# Fitting a minibinder to a Streptomyces fibronectin type III domain protein

The surface this binder covers has two parts: a stretch of loops offering both hydrophobic side chains and exposed backbone, and a neighboring face of strands where a phenylalanine sits among polar residues. It belongs to a fibronectin type III domain-containing protein from Streptomyces. However plausible they look, all structures and binding effects here are computed, not measured.

Target sequence: MAAAASVTVAGCGEEPRICTLIGADSQVSVVWDVPQFPTGALYRLCVDQVCRDATGVAQDAPFGTFHVLLPEATGEQRVTVRFRVTDPADGRPVYDRSAQVTLRKSTPNGERCGPTVWQAGLRADPELGLVDAR

Starting binder: MKLRRVVSTLEEVREFLKELNYEKRRNGYPPIYGDIDEIVEEIYKKLPINEKKELVLEFDDGQLYIEQRPKQ

The two are predicted to dock like this:
Amino acid sequence: MAAAASVTVAGCGEEPRICTLIGADSQVSVVWDVPQFPTGALYRLCVDQVCRDATGVAQDAPFGTFHVLLPEATGEQRVTVRFRVTDPADGRPVYDRSAQVTLRKSTPNGERCGPTVWQAGLRADPELGLVDAR
Amino acid sequence: MKLRRVVSTLEEVREFLKELNYEKRRNGYPPIYGDIDEIVEEIYKKLPINEKKELVLEFDDGQLYIEQRPKQ
């Protein structure tokens, strides 16, 4: 009679390594509750000197979002973020706030599985201005 | 931001990832990208769920953690 217990391999000392296929980009994004800005508003989001402008940003309840890609980001950096929303009717800003935030590392699949990206998120609060979402 | 869930089916894994992106958007974080169905398939292939095993999914500070464990 032979014991078969040795055939049930105790798991190796190392779990199977998996790398999921999650993607991510370096970027700064802004969120706000809807309604806050007029239909047809002009949006400008700058991270230091890297800016993105757009019109017709969808504001589907309960929130709107806008972002700037930072393909050249290489590390934890302190950046100045400025978010400006302009009423198209008179060209005047209805929101114009700045904040400094630190880009933080994100490794959605883990440190050993790419990508490694640098991100920040902010809420555009009507009273408090740009608030770091962390 | 942090989102944690015990899941017992492929559909629950898929729903976790969809909810994760919703919560990230709602909180001002950039979303994760990728074909959700492919991500779910890769997770299941390597860490299958069955009548005796479940997964604990946790997204914390930009990283997804996955633990396979016996069902309670």

The 72-residue minibinder meets the target with two helices, the loop between them and its third strand. Each design makes one or more substitutions in the best binder so far, called the incumbent.

## Design 1: I39L

Following I39L, the binder is predicted to bind the target less tightly. I39, in helix 2, rests against target I22, but the leucine version cannot be placed on the target with confidence. Since both side chains are hydrophobic and equal in size, their branching may be what matters. The starting binder remains the incumbent.

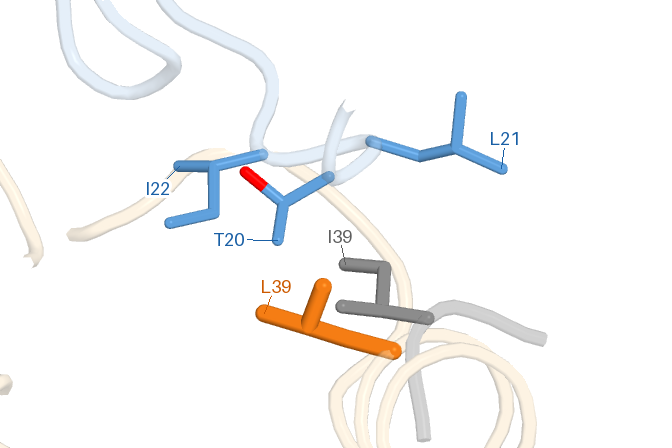
I39L near target T20, L21 and I22, with the old side chain gray, the new one orange and target residues blue. In every panel, a dashed line is a polar contact in that particular model; the text counts only contacts that most of the models share.

## Design 2: K46Q

The computed outcome of K46Q is a more stable complex. Lysine and glutamine at this helix 2 position both lie against target I18, so the contacts do not explain the gain. Removing a positive charge near target R17 might help. K46Q is carried forward.

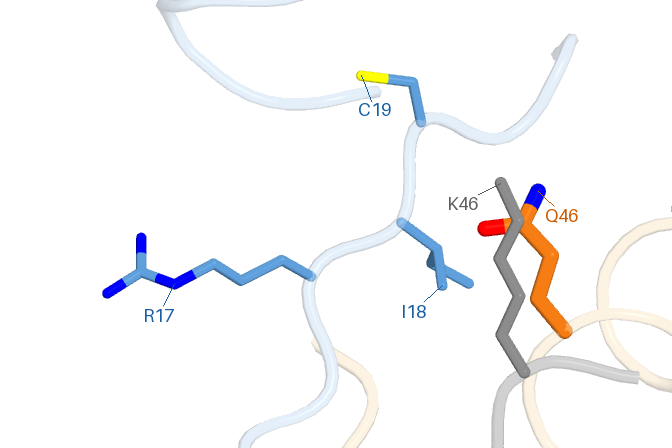
K46Q beside target R17, I18 and C19.

## Design 3: L47I

The binder is changed by L47I, with no net effect expected on binding. This loop residue keeps its contact with target I18 and adds target V7, while binder R26 gains a backbone hydrogen bond to target R123. Extra contacts do not necessarily make a better design, and L47 stays.

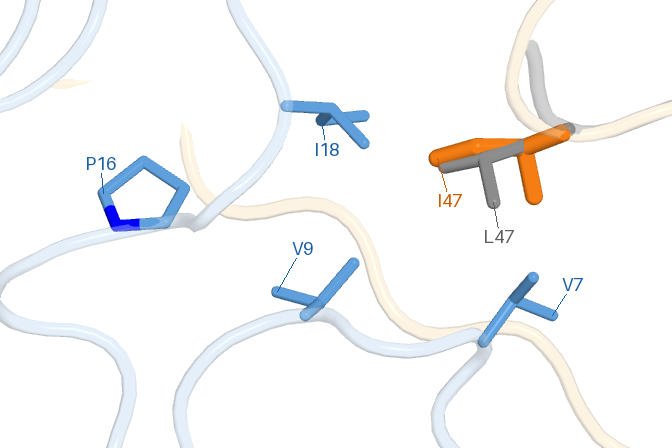
L47I among target V7, V9, P16 and I18.

## Design 4: Y33T

After Y33T, the modelled interface is more stable. In the loop between the helices, Y33 spreads across target G23, A24 and D25 and hydrogen bonds to target Q27. Threonine covers less surface, but keeps the backbone-to-backbone bond with G23 and adds hydrogen bonds to the backbone of G23 and A24. Its hydroxyl, held close to the main chain, probably suits a target loop with so little side chain to grip. This design becomes the incumbent.

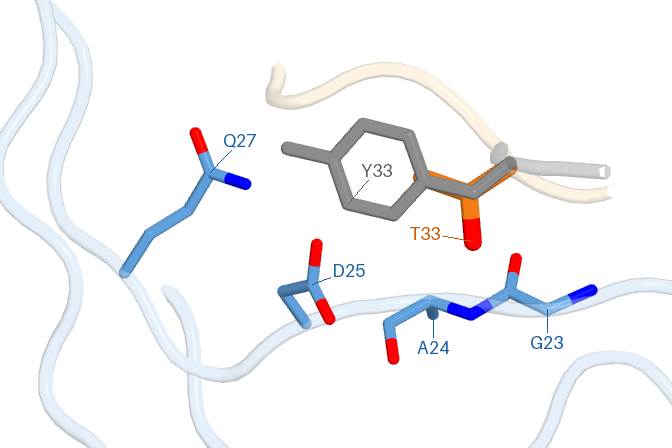
Y33T against target G23, A24, D25 and Q27.

## Design 5: E12D

Modelling suggests that, with E12D, the binder retains its affinity. Neither acidic residue makes lasting contact with the target from this spot in helix 1, which likely explains the indifference. E12 is kept.

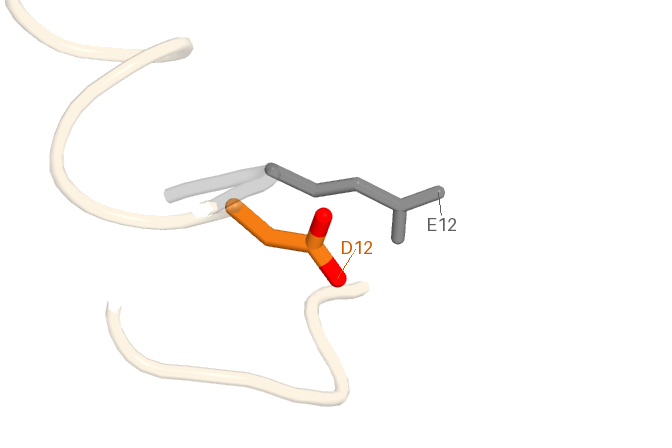
E12D, with no target residue near enough to draw.

## Design 6: Y22E + P30A + T33Y

Following Y22E + P30A + T33Y, the binder is predicted to bind far less tightly. In the incumbent, Y22 leans on target F63, P30 sits against target Q27 and Q119, and T33 holds the target's backbone. With all three replaced, no reliable bound arrangement emerges, and the loss cannot be assigned to any one substitution. The incumbent stands.

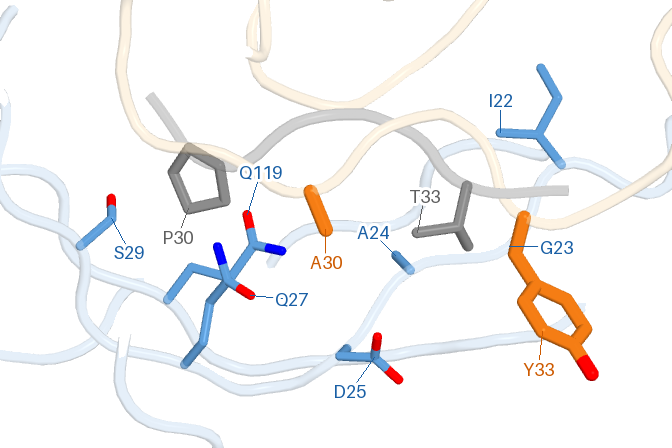
T33Y and P30A near target I22 through D25, Q27, S29 and Q119.

## Design 7: L47M

L47M leaves the computed stability of the complex about the same. In the current incumbent, L47 has no consistent contact with the target. The longer, flexible methionine reaches target I18, but brings no evident benefit and is not adopted.

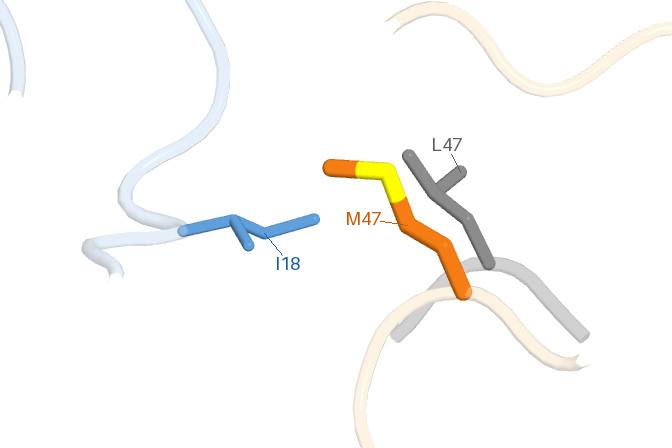
L47M next to target I18.

## Design 8: R26W + I39M + Q46T

The binder is changed by R26W + I39M + Q46T, and predicted binding is impaired. In helix 1, W26 preserves arginine's contacts with target F63 and R123 and adds P62. M39 still meets target L21 and I22, and new contacts form elsewhere. T46 stays against target I18 but lacks the hydrogen bond that Q46 now makes to the backbone of target C19. That loss may contribute, though the three effects cannot be separated. None is kept.

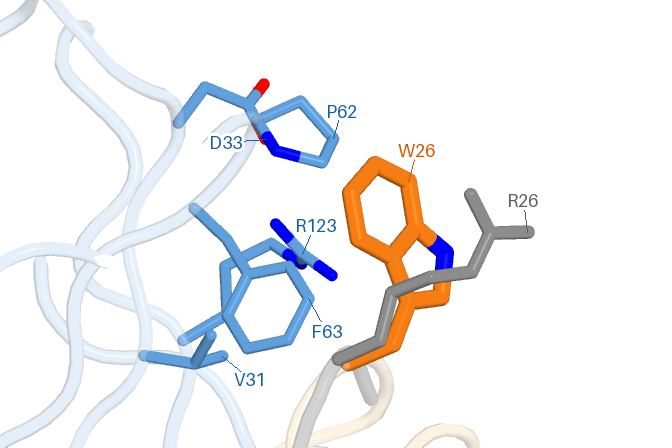
R26W with target V31, D33, P62, F63 and R123.

## Design 9: N27F + P30F + E67S

The interface after N27F + P30F + E67S is predicted to be far less stable. Binder position 27, in helix 1, only grazes the target before and after, and position 67, in strand 3, makes no lasting contact. F30 retains target Q27 and Q119 and adds A24. A bulky aromatic ring may suit this polar patch poorly, but the contacts offer no clear cause. The incumbent is unchanged.

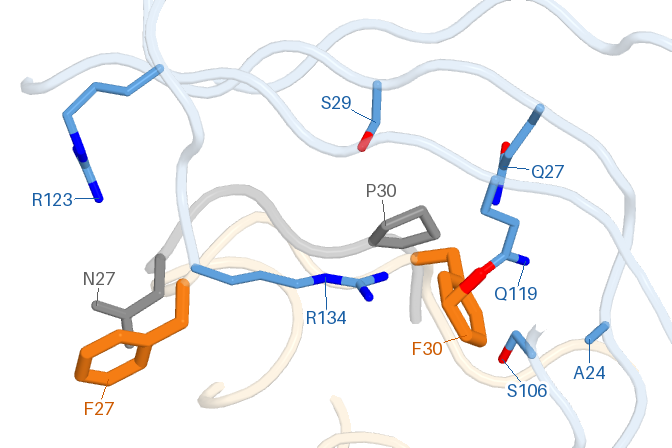
P30F and N27F near target A24, Q27, Q119, R123 and R134.

## Design 10: P30D + I32L + E67S

Modelling suggests that the binder loses affinity with P30D + I32L + E67S. D30 trades proline's packing for a hydrogen bond to target Q119, L32 still touches target I22, and S67 brushes target E15 and R17.

The binder also shifts. Its G28 gains a backbone hydrogen bond to target R134, but T33 loses its backbone pairing with target G23 and its bond to A24, and binder I39 leaves target L21. The new bonds apparently fail to repay these losses, and the design is dropped.

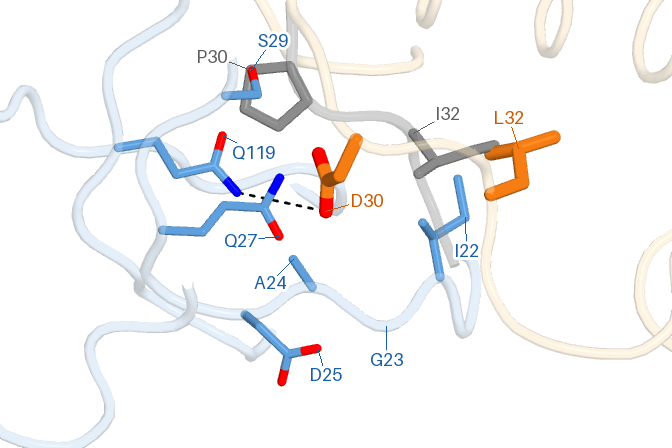
P30D and I32L alongside target I22 through D25, Q27, S29 and Q119.

## Design 11: T33K

Following T33K, the binder is expected to hold the target far less tightly. Lysine keeps the backbone pairing with target G23, stretches over A24 and forms a salt bridge with D25. However, threonine's additional bonds to the target backbone vanish, and binder P30 loses target Q119, even as binder Y29 picks up target A120 and G121. The salt bridge seems a poor exchange for those close hydrogen bonds. T33 stays.

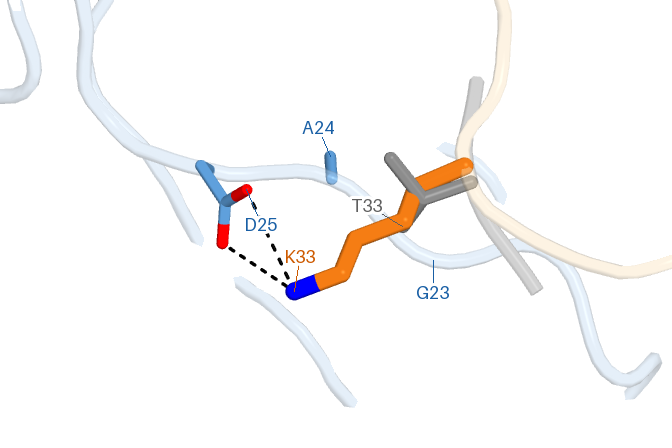
T33K beside target G23, A24 and D25.

## Design 12: P30H

The predicted outcome of P30H is a destabilized complex. Histidine keeps target Q27 but swaps Q119 for target H67, while binder G28 gains a backbone hydrogen bond to target R134. Proline's compact ring may fit better here, or help set the loop's shape; either would agree with the earlier designs containing alanine, phenylalanine or aspartate. P30 is retained.

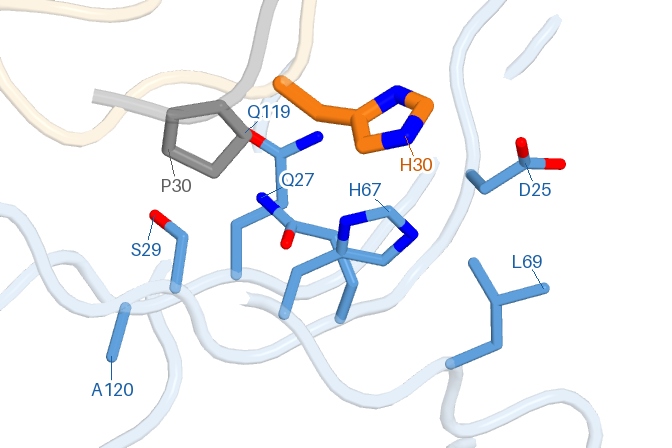
P30H among target Q27, S29, H67 and Q119.

## Design 13: Q63R

The binder is changed by Q63R, with no net effect on computed binding. This strand 3 residue still touches target G110 and now reaches G11, without forming a salt bridge. Elsewhere, binder L47 gains target V7 and binder Y29 loses target R134. The incumbent remains.

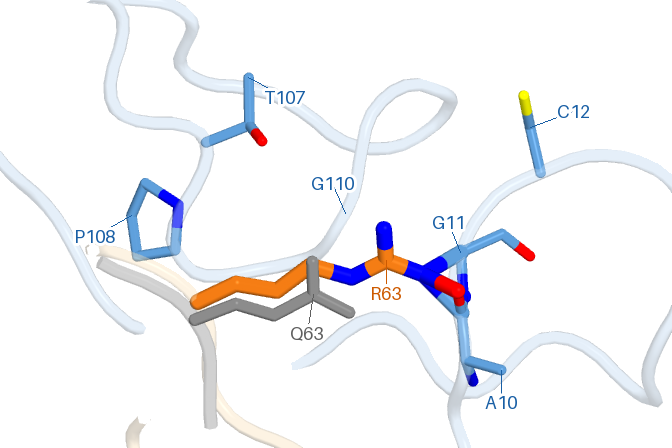
Q63R near target G11, T107, P108 and G110.

## Design 14: N27L + Y44N + Q63E

After N27L + Y44N + Q63E, the modelled interface is more stable. L27 only skims the target, as asparagine does, and position 44 in helix 2 has no regular contact either way. E63 keeps target G110 and adds a salt bridge to target R17. That charge pair is a plausible contributor, although this design does not isolate it. All three substitutions enter the incumbent.

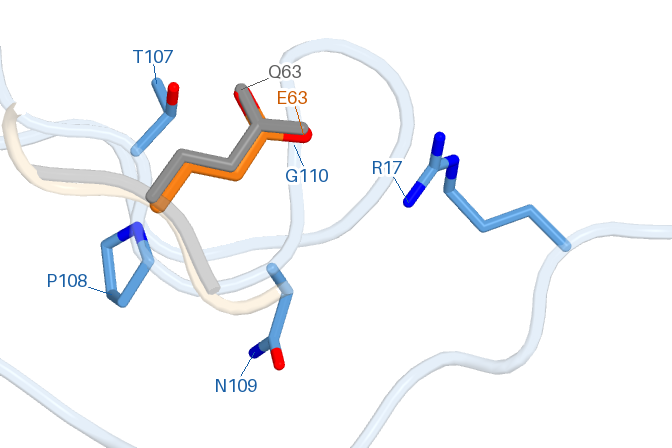
Q63E with target R17 and T107 through G110.

## Design 15: E63D

Modelling suggests a large loss of affinity upon E63D. Aspartate carries the same charge on a side chain one carbon shorter. It hydrogen bonds to target T107, giving up both the salt bridge with target R17 and the contact with G110. Negative charge here apparently helps only if it can reach its partner. E63 stays.

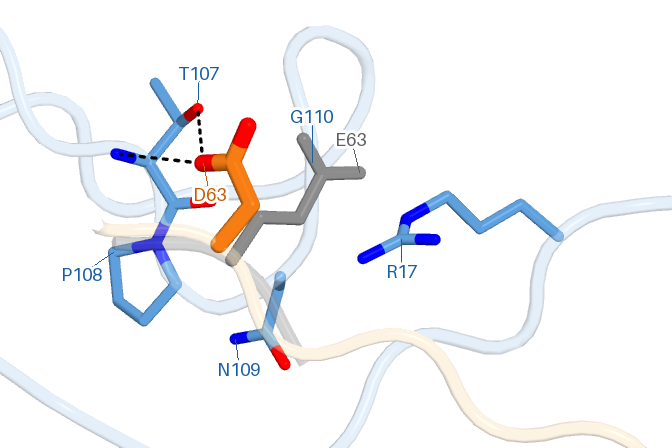
E63D with target R17 and T107 through G110.

## Design 16: P31V

Following P31V, the binder is predicted to bind more tightly. P31 only brushes target Q27 and valine makes no lasting contact, so direct interactions do not explain the gain. Releasing proline's backbone constraint might let the neighboring loop residues settle better. P31V is carried forward.

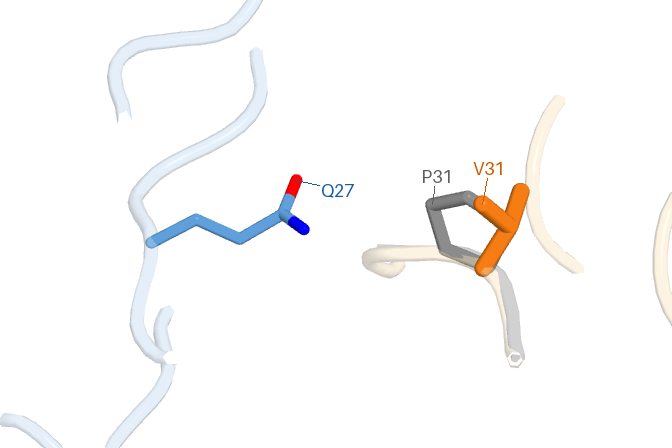
P31V near target Q27.

## Design 17: Y22E

The computed outcome of Y22E is a less stable complex. From helix 1, tyrosine rests against target F63, whereas glutamate hardly meets it. A charged carboxylate is probably a poor stand-in for an aromatic ring beside this hydrophobic side chain. Y22 is kept.

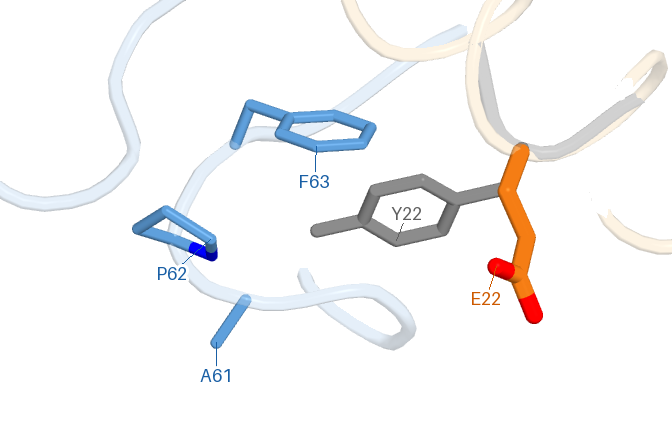
Y22E beside target A61, P62 and F63.

## Design 18: T33Y

The binder is changed by T33Y, and predicted binding is severely impaired. Tyrosine keeps the backbone pairing with target G23, covers A24 and hydrogen bonds to D25, while binder G62 gains a backbone bond with target T107. As with lysine, though, threonine's extra bonds to the G23 and A24 backbone disappear, which again looks like the greater cost. The incumbent stands.

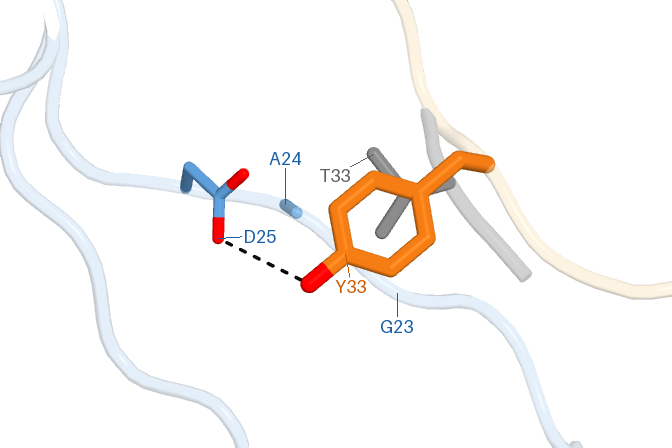
T33Y against target G23, A24 and D25.

## What this target wants from a binder

The best binder is design 16, which carries N27L + P31V + Y33T + Y44N + K46Q + Q63E. It is predicted to bind far better than the starting binder, and its interface is modelled with confidence.

Final binder: MKLRRVVSTLEEVREFLKELNYEKRRLGYPVITGDIDEIVEEINKQLPINEKKELVLEFDDGELYIEQRPKQ

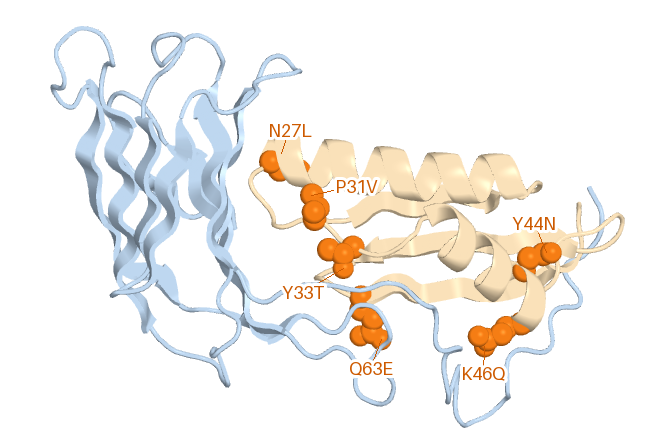
The final complex, with the target pale blue, the binder pale orange and side chains that differ from the start as orange spheres.

The predictions favor polar side chains of just the length their partners require. Binder T33 bonds to the backbone of target G23 and A24, Q46 reaches the backbone of target C19, and E63 spans the gap to target R17.

Around these, they favor well-fitted nonpolar contacts: aromatic Y22 on target F63, compact P30 against target Q27 and Q119, and branched I39 on target L21 and I22. The final model also places binder R25 and R26 on target F63, and binder I32 and L64 on target I22, though none of these is varied alone. Position 31 prefers valine to proline, while positions 12 and 47 tolerate the conservative substitutions tried.

The predictions argue against tyrosine or lysine at binder position 33, aspartate at 63, glutamate at 22, leucine at 39 and replacing P30. On this surface, they favor preserving hydrogen bonds to the target's backbone over adding contacts with a bigger side chain.